Engineer: The target is a type II toxin-antitoxin system RelE/ParE family toxin from Actinomycetes. Its site combines a helical surface with a neighbouring strand.

The target sequence is: MSDRYDLLVARPARRALTQELPIKIAMAVWELLDGALRNDPYRVGKPLRDPFVGQWVARRSSYRVRYRIDEDKHAVVVLDVRARADAYHPRRA

The starting minibinder, 84 residues long, is: MSEKEREIERLEKEAEKLERKFMKHFRKELKKLQKLVERLEKKEGGEPDDKEKDKAFRKFSKKMRKEWKKYKKAEKKLKKAKAQ

Predicted structure:
Amino acid sequence: MSDRYDLLVARPARRALTQELPIKIAMAVWELLDGALRNDPYRVGKPLRDPFVGQWVARRSSYRVRYRIDEDKHAVVVLDVRARADAYHPRRA
Amino acid sequence: MSEKEREIERLEKEAEKLERKFMKHFRKELKKLQKLVERLEKKEGGEPDDKEKDKAFRKFSKKMRKEWKKYKKAEKKLKKAKAQ
């Protein structure tokens, strides 16, 4: 019936999206979360190793998303979103 | 100017218009979502219910998805016209 995962967003990730990220980065993150991440979270990122087994990270040019996949709830839990430093200050040597 | 060049210019203007409209709408709706989540966190005297906050985020996303699709369709048309 439902192939798409539910999307749950933890408080740190909610704060990043609503308050901390530049608007263009927040738009890009939202597009990933509501699109590819919900459709296929196993392909969007890579699994982390110990001590973070069970968590995943998706990296893009301007941000990264840390998440876990809860199969019992058929949900992706977004744990953290961070902008990458070069996205704010693209050039300074 | 050729007919093809006029079509590309028209598609460029349409995509730019839709992008600006989406950004303006996204910024406005994101502010509304922020205020709603802040109210939900203050209203609960004890442990907050994350389900209401997730529902608010889903409603925001559903609304923005409609506008995003319009913009992406216009962008795809433009890319196709340039590639020929």
């Amino acid at each position: 019936m439902s192939d798409r995962y539910d999307l749950l967003v933890a408080r740190p990730a909610r704060r990043a999206l609503t308050q901390e990220l530049p608007i263009k980065i927040a738009m890009a993150v939202w597009e990933l979360l509501d699109g590819a991440l919900r459709n296929d979270p196993y392909r969007v990122g890579k699994p982390l190793r110990d001590p973070f087994v069970g968590q995943w990270v998706a990296r893009r040019s301007s941000y990264r998303v840390r998440y876990r996949i809860d199969e019992d709830k058929h949900a992706v839990v977004v744990l953290d979103v961070r902008a990458r430093a070069d996205a704010y200050h693209p050039r300074r040597a | 100017m050729s007919e093809k060049e006029r079509e590309i210019e028209r598609l460029e203007k349409e995509a730019e218009k839709l992008e600006r409209k989406f950004m303006k709408h996204f910024r406005k709706e994101l502010k509304k979502l922020q205020k709603l989540v802040e109210r939900l966190e203050k209203k609960e005297g004890g442990e907050p219910d994350d389900k209401e906050k997730d529902k608010a985020f889903r409603k925001f996303s559903k609304k923005m998805r409609k506008e995003w699709k319009k913009y992406k369709k216009a962008e795809k048309k433009l890319k196709k016209a340039k590639a020929q």

Analyst: Two binder helices face that site. All structures and binding outcomes here are computed predictions, not measurements. Each candidate makes replacements in the best binder so far, the template, and is compared with it.

Engineer: How does p.Lys53Arg change affinity for the target?

Analyst: It is predicted to leave it about unchanged, so the template stays. Lys53, on the binder's second helix, sits near the target's Arg14, and arginine preserves that pairing of like charges.

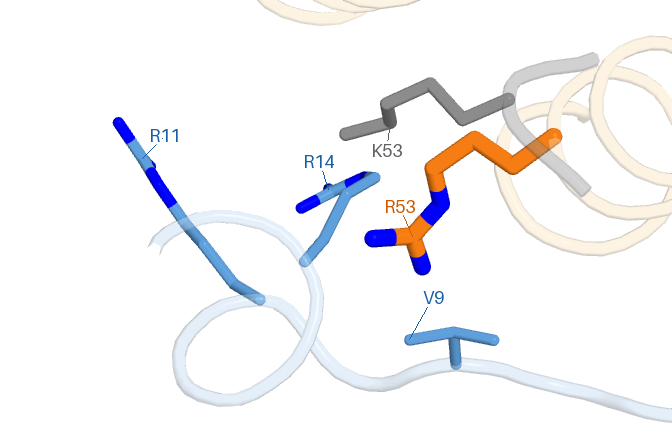
p.Lys53Arg near target Val9, Arg11 and Arg14, with the old side chain gray, the new one orange and target residues blue. In every panel, a dashed line is a polar contact in that particular model; some don't hold up in repeat predictions, and the text doesn't count them.

Engineer: Would p.Arg27Thr + p.Arg65Lys make the binder better?

Analyst: Probably not; it is predicted to be far worse. In the template, first-helix Arg27 rests against target Ile23, and second-helix Arg65 forms a salt bridge with target Asp34. Shorter side chains may reach less well, but the candidate has no reliable placement, and neither replacement can be blamed alone.

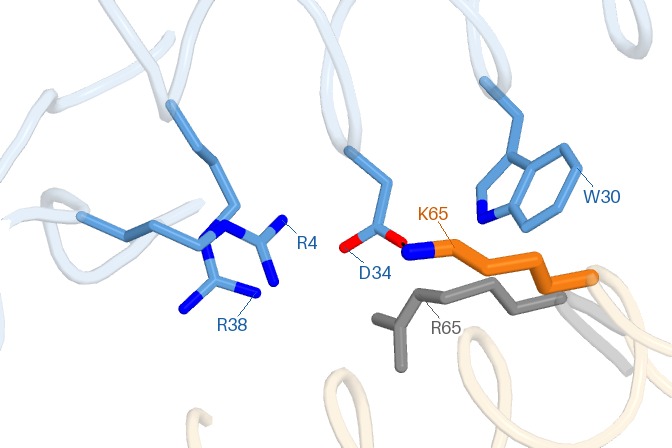
p.Arg65Lys with target Arg4, Trp30, Asp34 and Arg38.

Engineer: For p.Arg65Gln, which way does binding move?

Analyst: No real change is predicted. Glutamine gives up the salt bridge to target Asp34 and only grazes target Trp30, but it also removes a positive charge near the target's Arg4 and Arg38. The loss and the relief may cancel.

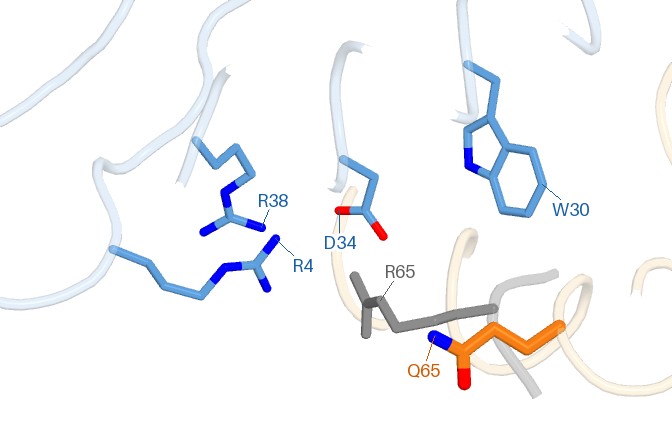
p.Arg65Gln with target Arg4, Trp30, Asp34 and Arg38.

Engineer: With p.Arg65Tyr, would you call the binder stronger or weaker?

Analyst: Stronger, by prediction, and this becomes the template. Tyrosine also removes the charge and just brushes target Trp30. Elsewhere, binder Gln34 gains a hydrogen bond to target Arg14, binder Asp50 meets target Leu8, and binder Asp54 trades its Leu8 contact for a hydrogen bond to the target's Leu7 backbone. Since glutamine brings no gain, the ring or these adjustments may matter more than neutrality alone.

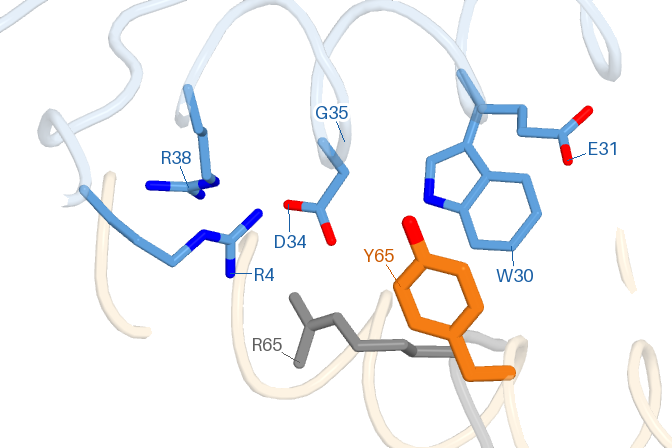
p.Arg65Tyr with target residues including Trp30, Glu31, Asp34 and Arg38.

Engineer: Is p.Gln34Glu + p.Ser61Thr bad news for binding?

Analyst: Yes, predicted binding is far worse, with no dependable bound arrangement. The template's Gln34 contacts target Arg14 and Thr18, while its Ser61, on the second helix, hydrogen-bonds to target Trp30 and Asp34. Threonine's extra methyl group might crowd that spot, though the pair does not isolate it.

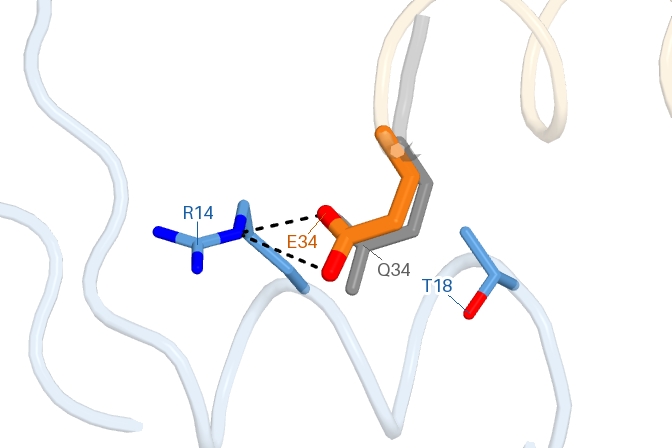
p.Gln34Glu with target Arg14 and Thr18.

Engineer: Is p.Trp68Met enhancing, neutral or detrimental for affinity?

Analyst: Severely detrimental in the prediction. Binder Trp68, on the second helix, lies against target Trp30 and Glu31 and hydrogen-bonds to the latter. Methionine has neither the broad ring nor its hydrogen-bond donor, which may explain why no convincing complex emerges.

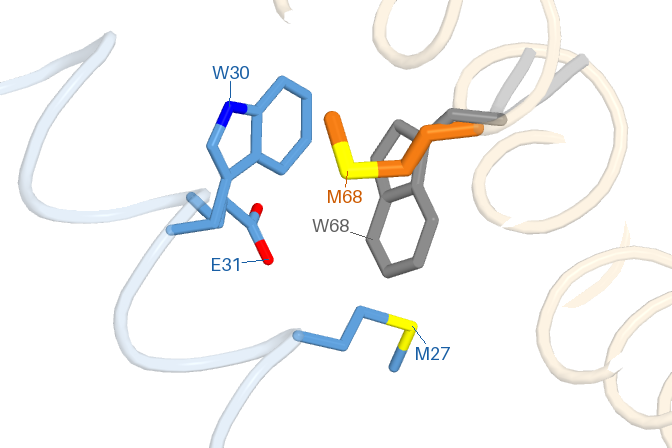
p.Trp68Met with target Met27, Trp30 and Glu31.

Engineer: What does p.Asp54Thr + p.Met64Lys do to affinity?

Analyst: It is expected to lower it. Threonine touches the target's Asp6 and Leu8 and avoids aspartate's repulsion from Asp6, but loses the backbone hydrogen bond to target Leu7 and a salt bridge to target Arg38. Lysine drops methionine's contact with target Trp30, and binder Phe57 and Ser61 also lose interactions with that ring. These losses seem to outweigh new hydrogen bonds from binder Arg27 to the target backbone.

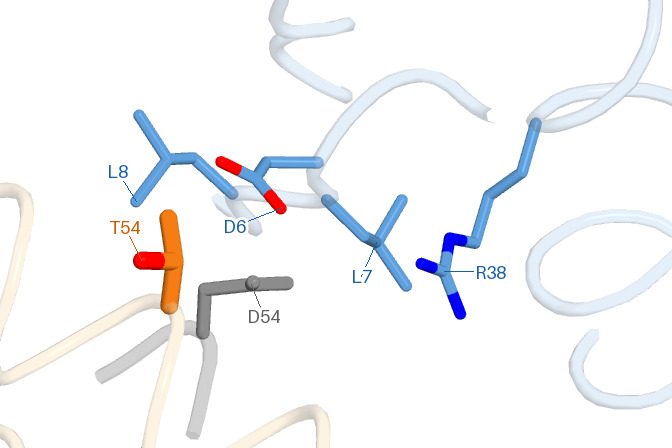
p.Asp54Thr with target Asp6, Leu7, Leu8 and Arg38.

Engineer: Would p.Asp50His + p.Ser61Asp improve the binder?

Analyst: Probably not; it looks far worse, with no trustworthy modelled complex. The template's Asp50 forms a salt bridge with target Lys73, which histidine cannot reproduce. Aspartate at binder position 61 would put a negative charge beside target Asp34. Either could be costly.

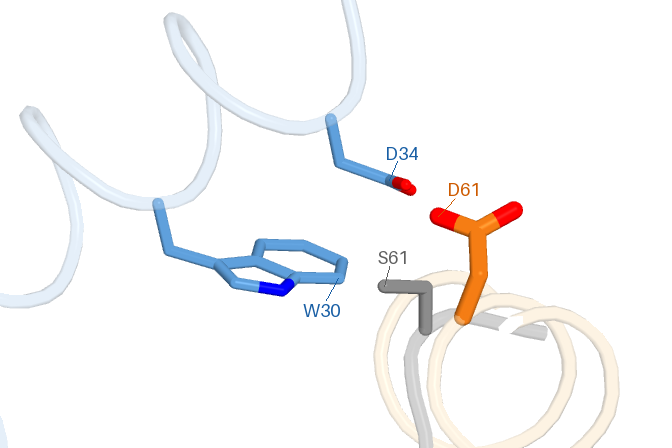
p.Ser61Asp with target Trp30 and Asp34.

Engineer: In which direction does p.Phe57Lys take binding?

Analyst: Steeply downward, as predicted. Binder Phe57 reaches from the second helix to the target's Leu7, Val9 and Trp30. The candidate cannot be placed with confidence, plausibly because a charged lysine suits this hydrophobic patch poorly.

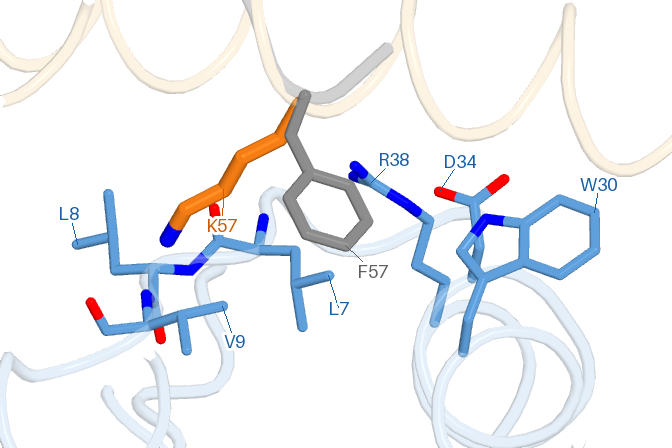
p.Phe57Lys laid onto the template's pose, with target residues including Leu7, Val9 and Trp30.

Engineer: Is the binder stronger or weaker with p.Phe26Trp + p.Ser61Asn?

Analyst: Much weaker by prediction, and its position is uncertain. Phe26, on the binder's first helix, nestles among target Ile23, Ala26, Met27 and Trp30. Tryptophan may be too bulky there, and asparagine may disturb the hydrogen bonds of binder Ser61, but their effects cannot be separated.

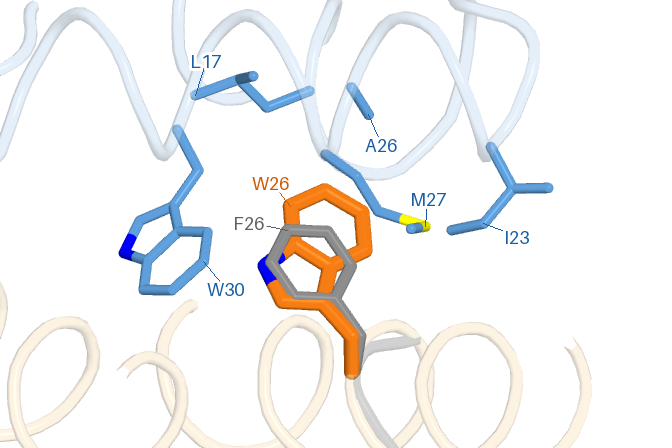
p.Phe26Trp laid onto the template's pose, with target Leu17, Ile23, Ala26, Met27 and Trp30.

Engineer: Is p.Val37Met bad news for binding?

Analyst: No, the prediction is good news, and this candidate becomes the template. Both side chains at this first-helix position lean on target Arg14. The longer, flexible methionine may fit better along arginine's hydrocarbon stretch, but the contacts alone do not explain the gain.

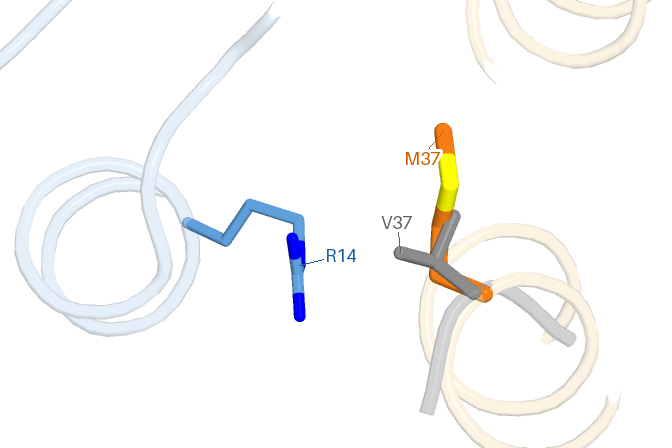
p.Val37Met with target Arg14.

Engineer: How would you classify p.Asp54Asn + p.Met64Asn: enhancing, neutral or detrimental?

Analyst: Greatly enhancing for computed affinity, so both enter the template. Binder Asn54 still touches target Asp6, now without charge repulsion, though it gives up the bonds to target Leu7 and Arg38. Binder Asn64 keeps the contact with target Trp30. Elsewhere, binder Glu47 forms a salt bridge with target Arg14, binder Leu33 meets target Thr18, and binder Gln34 exchanges its Arg14 hydrogen bond for contact with target Gln19.

The earlier threonine and lysine pair also removes the charge at position 54, so preserving the packing around target Trp30 may be the difference. Neither asparagine can take the credit alone.

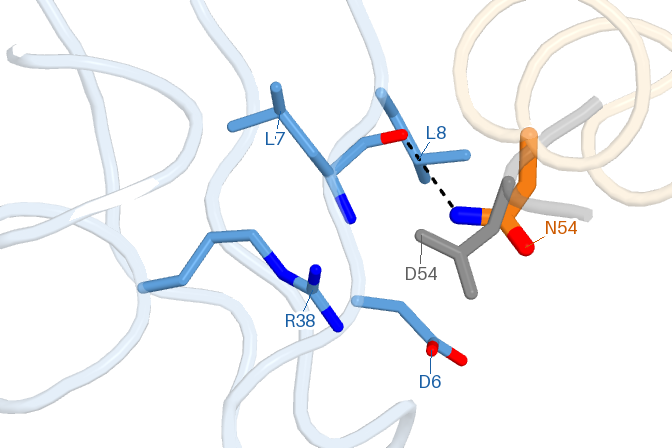
p.Asp54Asn with target Asp6, Leu7, Leu8 and Arg38.

Engineer: How does p.Leu30Met + p.Ser61Val change affinity?

Analyst: It is predicted to lower it sharply. Binder Leu30, on the first helix, touches target Leu17 and Thr18, whereas methionine keeps only Thr18. Valine still meets target Trp30 but lacks serine's hydroxyl, so the hydrogen bonds to target Trp30 and Asp34 disappear. The binder also shifts, separating its Met23 from target Met27 and its Phe26 from target Ala26.

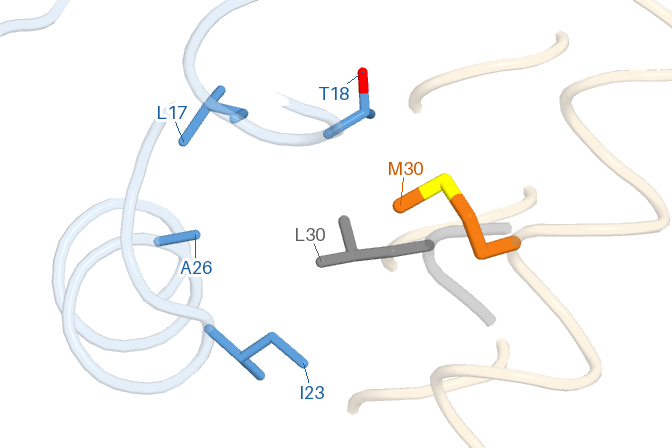
p.Leu30Met with target Leu17, Thr18, Ile23 and Ala26.

Engineer: Would p.Arg27Lys + p.Gln34Glu make a better binder?

Analyst: Probably not; predicted binding looks unchanged, and the template stays. Lysine keeps the contact with target Ile23. Glutamate keeps those with target Thr18 and Gln19, adding a hydrogen bond to the latter. This tolerance casts suspicion on threonine in p.Gln34Glu + p.Ser61Thr, although the template differs.

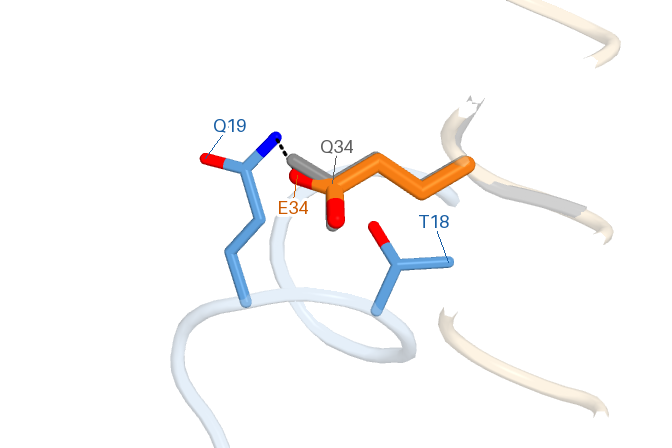
p.Gln34Glu with target Thr18 and Gln19.

Engineer: Which way does binding go with p.Lys53Ala + p.Trp68His?

Analyst: Far downward in the prediction. Histidine retains the contacts with target Trp30 and Glu31 and hydrogen-bonds to Glu31, but offers a smaller ring. Alanine sits against target Arg14, which lysine only skims, and Arg14 swaps its salt bridges with binder Glu41 and Glu47 for one with binder Asp50. A need for the large ring would fit p.Trp68Met too, but the rearranged charges may contribute.

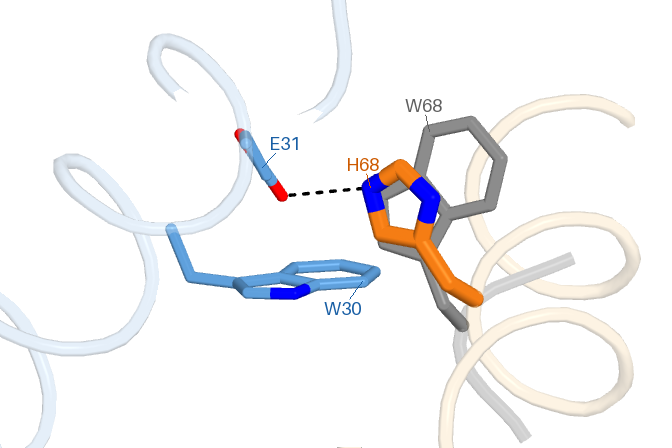
p.Trp68His with target Trp30 and Glu31.

Engineer: Would p.Leu30Met + p.Gln34Thr give a stronger or weaker binder?

Analyst: Weaker, as modelled. Methionine here keeps both target Leu17 and Thr18. The short threonine loses target Gln19 and scarcely reaches Thr18, and binder Leu33 loses its Thr18 contact too. Thinner packing in this patch is a plausible cause, though either replacement could be responsible.

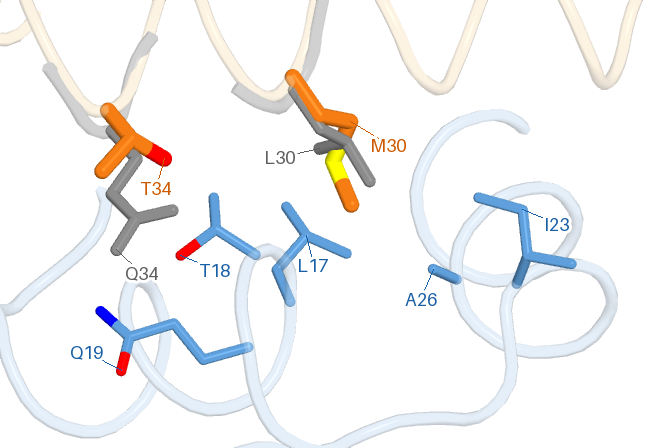
p.Leu30Met + p.Gln34Thr with target residues including Leu17, Thr18 and Gln19.

Engineer: Which design comes out best overall?

Analyst: The one carrying p.Val37Met + p.Asp54Asn + p.Met64Asn + p.Arg65Tyr. It is predicted to bind far better than the start, with a confidently modelled interface.

Its sequence is: MSEKEREIERLEKEAEKLERKFMKHFRKELKKLQKLMERLEKKEGGEPDDKEKNKAFRKFSKKNYKEWKKYKKAEKKLKKAKAQ

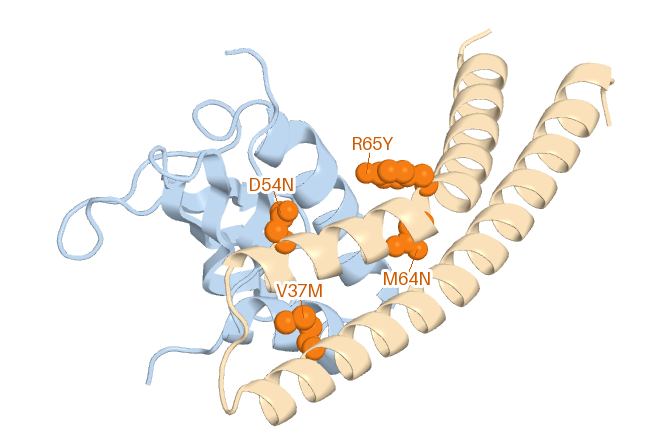
The whole final complex, with the target pale blue, the binder pale orange and side chains that differ from the start as orange spheres.

Engineer: What does this target want from a binder?

Analyst: The predictions favor aromatic packing around target Trp30, supplied by binder Phe22, Phe26, Phe57, Phe60 and Trp68. Binder Tyr65 joins them in the final complex, where it also hydrogen-bonds to target Asp34. Single replacements make the clearest case for the rings at 57, 65 and 68. Binder position 61 appears to want a small hydrogen-bonding serine: every candidate replacing it fares far worse, though each carries a second replacement.

Around that core, the predictions favor asparagines together at binder positions 54 and 64, and methionine at 37 against target Arg14, which also pairs with binder Glu41 and Glu47. Binder Leu30, with glutamine or glutamate at 34, covers the target's Leu17 to Gln19. They argue against shrinking binder Trp68 or putting a charge at 57 and, less certainly, against enlarging 26 or 61, shortening 34, or placing lysine at 64.